User: How does a nanobody grip a mostly helical surface where exposed hydrophobic side chains sit among charged and polar ones? The site is on bacterial 50S ribosomal protein L17.

Target: MRHRKKGRRLGRFSSEKNALMRNLLTSLFKYESVITTEAKAKELIPVAEKVISIARKQDINAIRRVSGIIYEKEVASKIFSSTDLFRKESGHFHVYKLGVRQGDGAPLVKIALIK

Starting nanobody: QVQLQESGGGLVQPGGSLRLSCAASGFTILDAAMGWFRQAPGKEREFVAASFFSYGVTNYADSVKGRFTISTDNAKNTVYLQMNSLNSGDTAVYYCAALTSKGGRLFKPEHYQYWGQGTQVTVSS

The predicted pose of the binder on its target:
Amino acid sequence: MRHRKKGRRLGRFSSEKNALMRNLLTSLFKYESVITTEAKAKELIPVAEKVISIARKQDINAIRRVSGIIYEKEVASKIFSSTDLFRKESGHFHVYKLGVRQGDGAPLVKIALIK
Amino acid sequence: QVQLQESGGGLVQPGGSLRLSCAASGFTILDAAMGWFRQAPGKEREFVAASFFSYGVTNYADSVKGRFTISTDNAKNTVYLQMNSLNSGDTAVYYCAALTSKGGRLFKPEHYQYWGQGTQVTVSS
């Protein structure tokens, strides 16, 4: 039978990972930057780019999908109203290395939204 | 039967304000995206503002940003368009519309399923 589509889709994470990712996404779009581990940033950036790609369509489905991902309604509305986000197809984020986290030595980064 | 009834149009001086109302029946406005469009004589219908209120997503045409505000009174099932700082370029028939199609885009008039009859706004010196 036909295989289901695979890949990094929003809502396909485990419930714990989904909540973490949605919190990071919401913060990233709200504050236009977020500090997290390098490992989480590698997962976050493709998902954040997908959110922008979905929002570019500006249709009912896009609004429902993004609103289901982004916790805060004001942040979702900000995404849809930010015309600068739709000028280019990708490359909306830059990663700045910040050293290591003290407790476990995990590499830390800052992700910044580049319009 | 779905019905949209606009009201509140009229004659206003440049710099003045008007509030348009769109009373909806036959559906709940929170179940749809609601839009305002306008058409000046000899021109195509153009997007003014839209909101999918239940999700808090609102868009404005660049020509009206900062001057117009779309809002709702859910208890009255009514959508409003507050129009401030009006100029002659705002003269048009204003239409309320409802978008129920999942693939419909908020700024595309051809994607809207239900339309009011329109209300005339005239800005004259």

Model: It has to cover the greasy groups while compensating any polar groups it takes out of water. All structures and binding effects here come from computation, not experiment. Numbering runs sequentially along each chain, without an antibody scheme.

Initially, the binder's CDR2 loop lays F52, Y55 and V57 around target I63, while CDR3 forms backbone hydrogen bonds with target Q58, I60 and N61. This design is the first template, meaning the best so far, on which each mutant is built.

User: What does G104N do in the binder's CDR3?

Model: The glycine shares a backbone hydrogen bond with target I60. With asparagine, predicted affinity falls sharply. No reliable bound pose emerges, so contacts cannot explain it, but the loop may need glycine's small size or unusual backbone freedom.

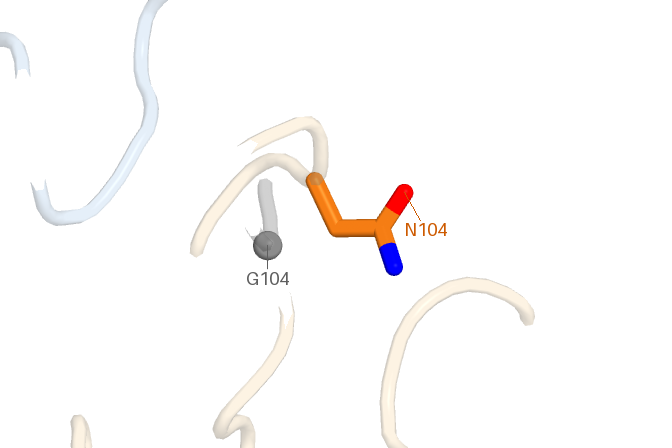
G104N, with no target residue near enough to draw; close-ups show old side chains in gray, new ones in orange and target residues in blue. Only one of the repeated predictions is pictured each time, with dashes for its possible hydrogen bonds; a bond that most other predictions lack is treated as absent in the text.

User: And a hydrophobic residue there, G104F?

Model: This replaces the same glycine bonded to target I60, and again predicted affinity falls steeply. The binder cannot be placed with confidence. Since polar and aromatic replacements both suffer, the trouble is probably having a side chain at all.

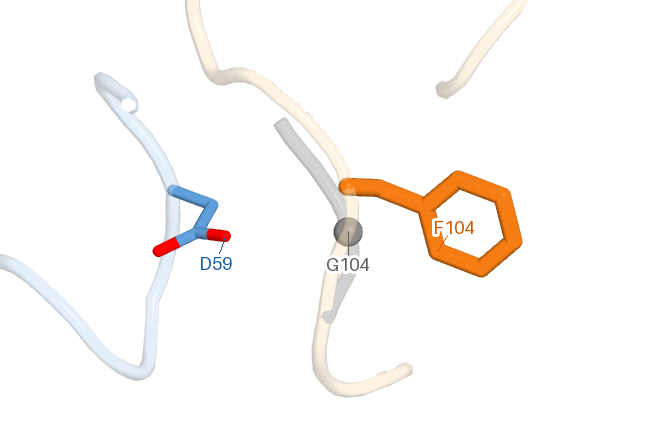
G104F beside target D59.

User: What about N59V in CDR2?

Model: The asparagine hydrogen-bonds to target Q58 and the backbone of target F80. Predicted affinity rises, and this mutant becomes the template. Valine rests against target F80, and binder A33 now meets target I60, although binder S54 loses its bond to target K73 and binder R105 its packing against target D59. Covering an aromatic ring plausibly pays better than hydrogen bonds that water could also supply.

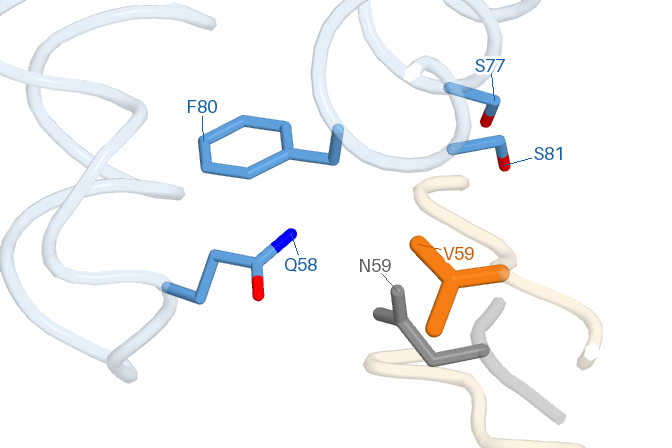
N59V among target Q58, S77, F80 and S81.

User: How do V57T, S101M and R105Q fare together?

Model: Binder V57 lies against target I63 and F80, S101 grazes target I60, and R105 bonds to the backbone of target K57. The result is a large fall in predicted affinity. Those contacts all persist, and threonine adds a hydrogen bond to target S67. Burying its hydroxyl beside hydrophobic residues may be costly, but no single mutation can be blamed.

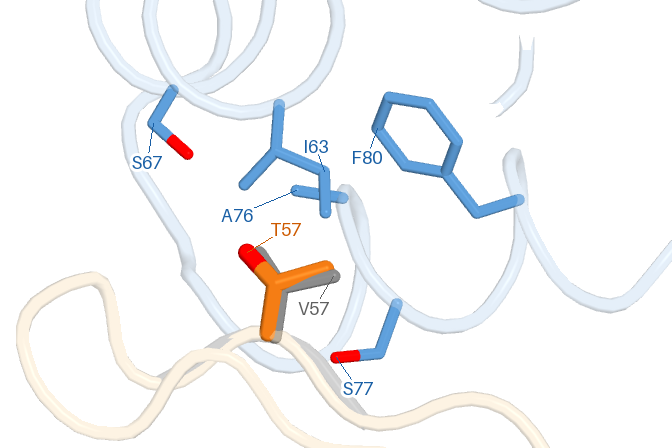
V57T with target I63, S67, A76, S77 and F80.

User: Suppose the mutant carries Y55F, T58Y and G103R?

Model: Binder Y55 leans on target I63 and R64, the T58 backbone bonds to target S77, and G103 skims target D59 and N61. Predicted affinity falls. The replacements keep these contacts, and binder Y60 gains a backbone hydrogen bond to target S81, so the contacts leave the loss unexplained.

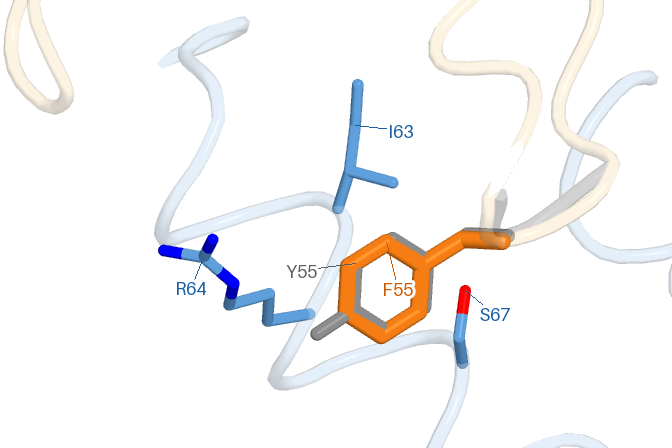
Y55F against target I63, R64 and S67.

User: What happens with R105P?

Model: The arginine hydrogen-bonds to the backbone of target K57. Proline makes predicted affinity fall sharply. It only brushes the target, and binder K102 loses its backbone bonds to target I60 and N61, though binder D62 gains a bond to target T83. Proline's ring restricts the backbone and probably bends CDR3 out of register.

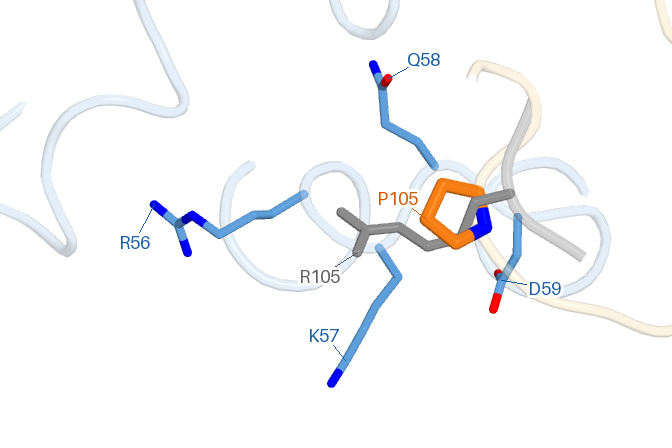
R105P near target R56, K57, Q58 and D59.

User: And Y55R?

Model: In the template, the tyrosine contacts target I63 and R64. Predicted affinity rises, so Y55R is carried forward with N59V. Arginine keeps both contacts and reaches target S67. Binder F52 also meets target R64, while binder L99 leaves target I60. The long, flexible side chain may fit the helix well enough to outweigh repulsion from target R64.

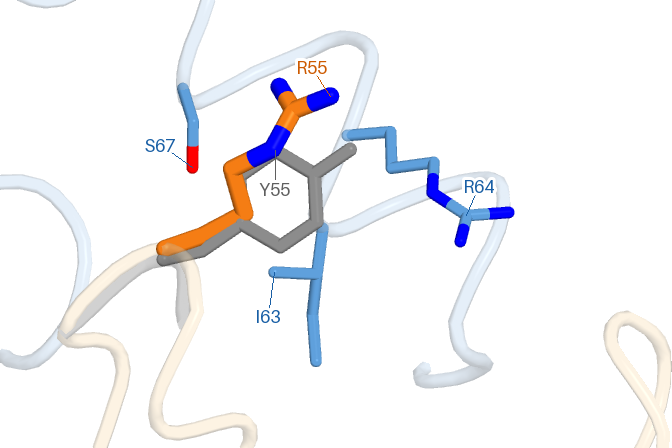
Y55R against target I63, R64 and S67.

User: What comes of combining F52L, R105H and L106I?

Model: Binder F52 covers target I60, I63 and R64, and R105 bonds to target K57. Binder L106 pairs its backbone with target Q58 and touches target I63. Together the mutations bring a rise in predicted affinity, and all three join the template.

Leucine still covers target I60 and I63, isoleucine preserves its predecessor's contacts, and histidine both packs against and hydrogen-bonds to target Q58. Binder V59 gains target S81, while other CDR2 contacts with target I63, S77 and F80 lapse. A closer fit around target Q58 could be the reason, but the credit cannot be divided.

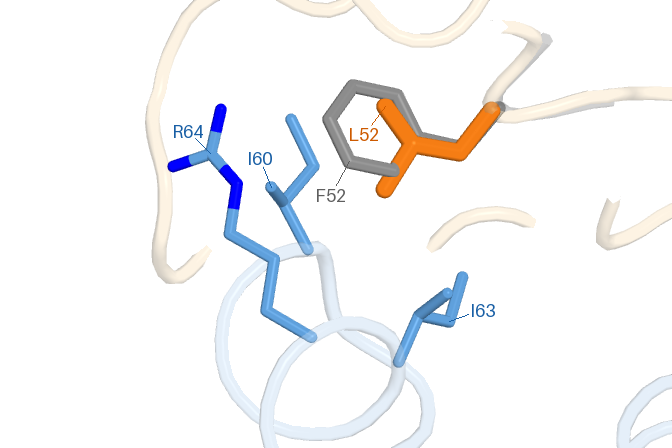
F52L with target I60, I63 and R64.

User: How does this template respond to G104R?

Model: Here the glycine makes only glancing contact with target Q58, D59 and I60. Predicted affinity falls. Arginine engages them no more closely, and binder K102 loses its backbone bond to target I60 while gaining packing against target N61. That suggests a side chain here shifts the loop.

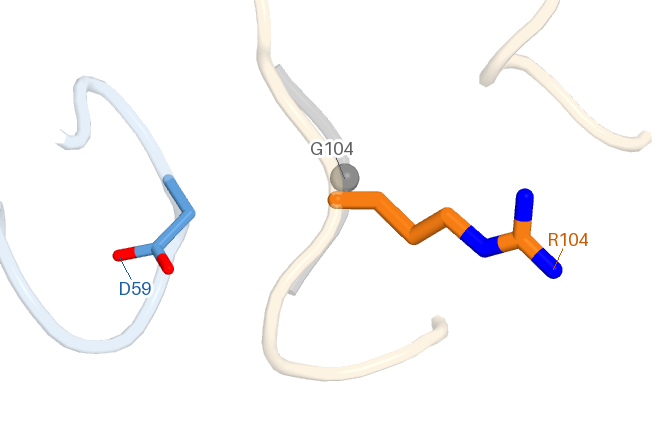
G104R beside target D59.

User: What about K108R?

Model: This CDR3 lysine has no lasting contact with the target. Predicted affinity is essentially unchanged, and the template keeps lysine. Arginine finds no partner either, as seems reasonable for a swap that conserves charge outside the interface.

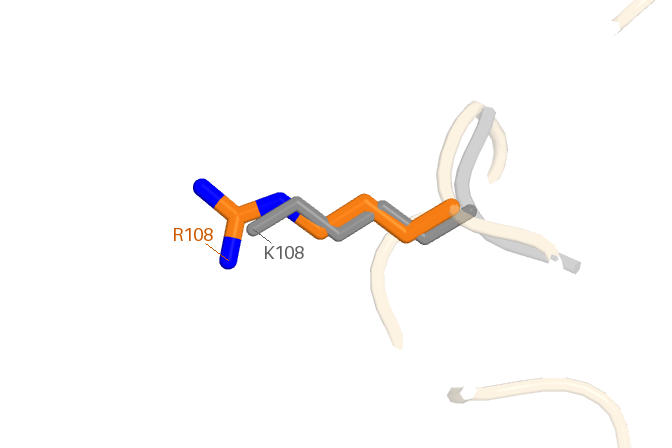
K108R, with no target residue close enough to show.

User: And V57I, T58L and K102E together?

Model: Binder V57 touches target I63, and the T58 backbone bonds to target S77. Binder K102 pairs its backbone with target I60 and N61, close to the like charge of target R64. For this mutant, predicted affinity falls.

Yet the backbone bonds survive, glutamate forms a salt bridge with target R64, and isoleucine extends to target S67, K73 and A76. Binder R55 loses target S67, perhaps through crowding, but the cause is unresolved. An exposed salt bridge often gains little, because both charges must shed water.

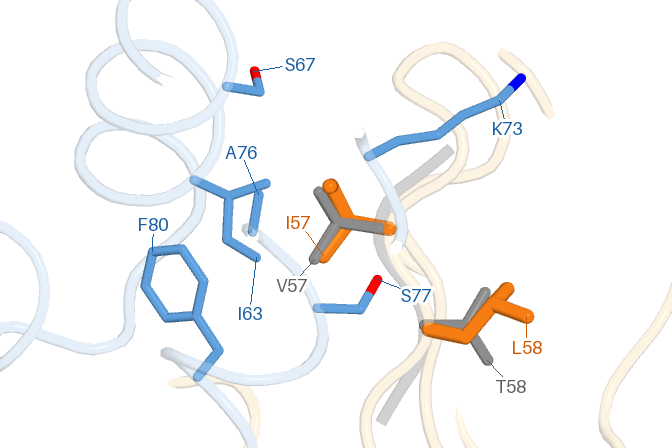
V57I and T58L with target I63, S67, K73, A76, S77 and F80.

User: What do V57Y, K102M and G104S do?

Model: They replace the valine on target I63, the lysine bonded to target I60 and N61, and the glycine skirting target Q58 to I60. Predicted affinity falls a long way, with no dependable pose to inspect. Losing glycine is a plausible cause given the single mutants, though tyrosine's bulk or the methionine could contribute.

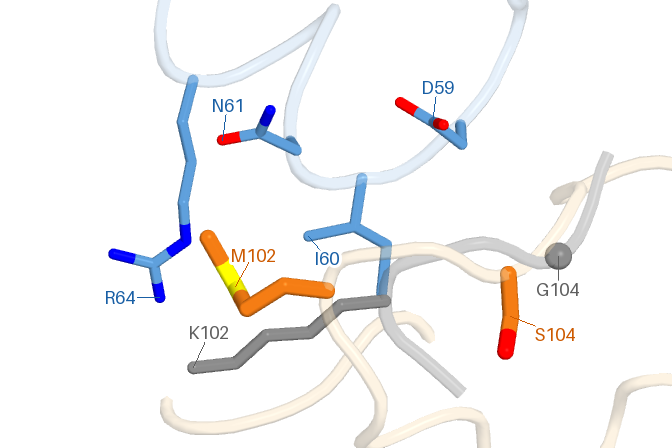
K102M and G104S near target D59, I60, N61 and R64.

User: What about the neighbouring glycine, with G103N?

Model: It lightly touches target D59 and N61. Predicted affinity holds about level, so the template stands. Asparagine adds a hydrogen bond to target N61, which may only repay the cost of displacing water.

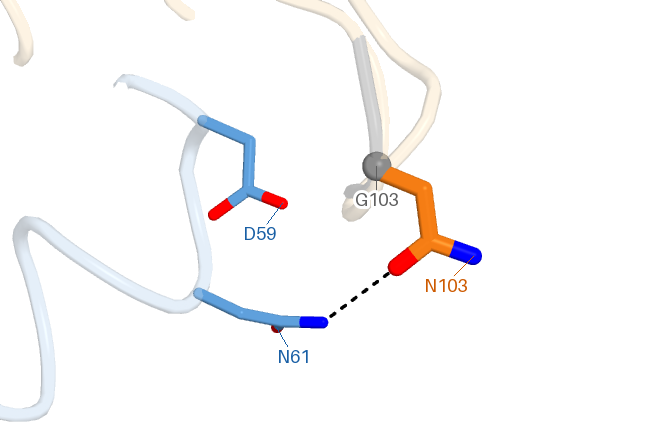
G103N beside target D59 and N61.

User: And D31S in CDR1?

Model: The aspartate sits just within reach of target R64. There is little change in predicted affinity, and the mutation is not kept. Serine makes no stable contact, and binder V59 slips off target S81. The acid apparently contributes little from the rim.

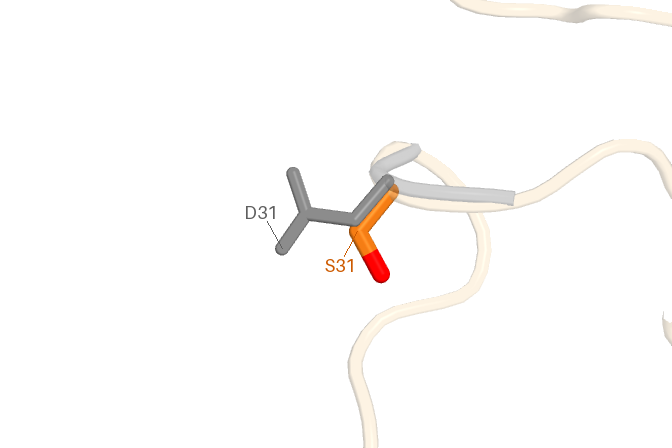
D31S, with no target residue within drawing range.

User: How does G104L fare?

Model: The glycine again only grazes target Q58, D59 and I60. With leucine, predicted affinity falls. Its own contacts stay marginal, although binder K102 gains packing against target I60. The varied replacements all point toward a loop shape that prefers glycine.

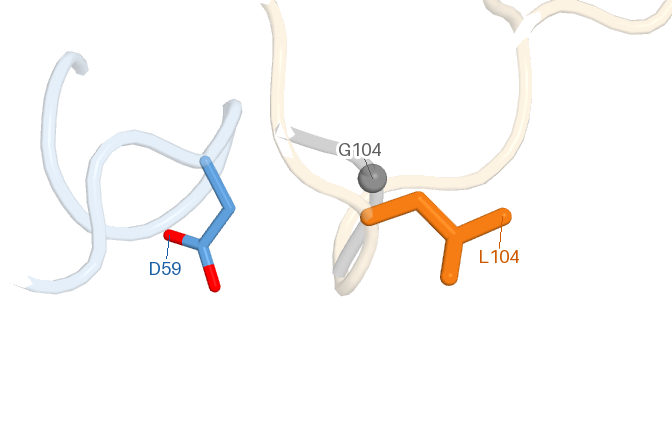
G104L beside target D59.

User: What if V59N restores the original asparagine?

Model: The valine sits against target F80 and S81. Predicted affinity falls on reversal. Asparagine trades that packing for hydrogen bonds to target S81 and the backbone of target S77, supporting the inference that nonpolar contact is worth more here.

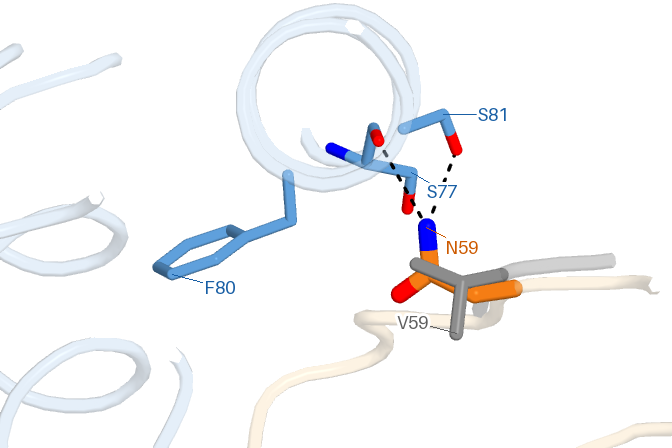
V59N with target S77, F80 and S81.

User: Which design comes out best, and what does this target want?

Model: The best carries F52L, Y55R, N59V, R105H and L106I. Its predicted affinity is far above the start's, and its interface is confidently modelled.

Final nanobody: QVQLQESGGGLVQPGGSLRLSCAASGFTILDAAMGWFRQAPGKEREFVAASLFSRGVTVYADSVKGRFTISTDNAKNTVYLQMNSLNSGDTAVYYCAALTSKGGHIFKPEHYQYWGQGTQVTVSS

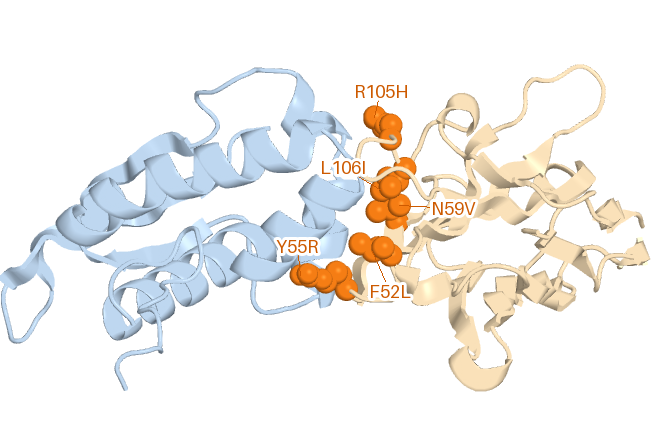
The final complex, with the target pale blue, the binder pale orange and side chains changed from the start as orange spheres.

The predictions favor compact hydrophobic side chains over target I60, I63 and F80, supplied by binder A33, L52, V57, V59 and I106, with the clearest evidence for valine over asparagine at 59. They prefer arginine to tyrosine at binder 55, despite the nearby positive charge.

They also favor keeping the backbone bonds from binder T58 to target S77, K102 to target I60 and N61, and I106 to target Q58. The rings of binder H105 and F107 pack against that glutamine, though histidine's benefit is seen only in combination.

The changes to avoid are replacing binder G104 and putting proline at 105. Binder V57 deserves caution, since every mutant altering it loses predicted affinity, always alongside other mutations. An extra hydrogen bond or salt bridge does not by itself signal a better design.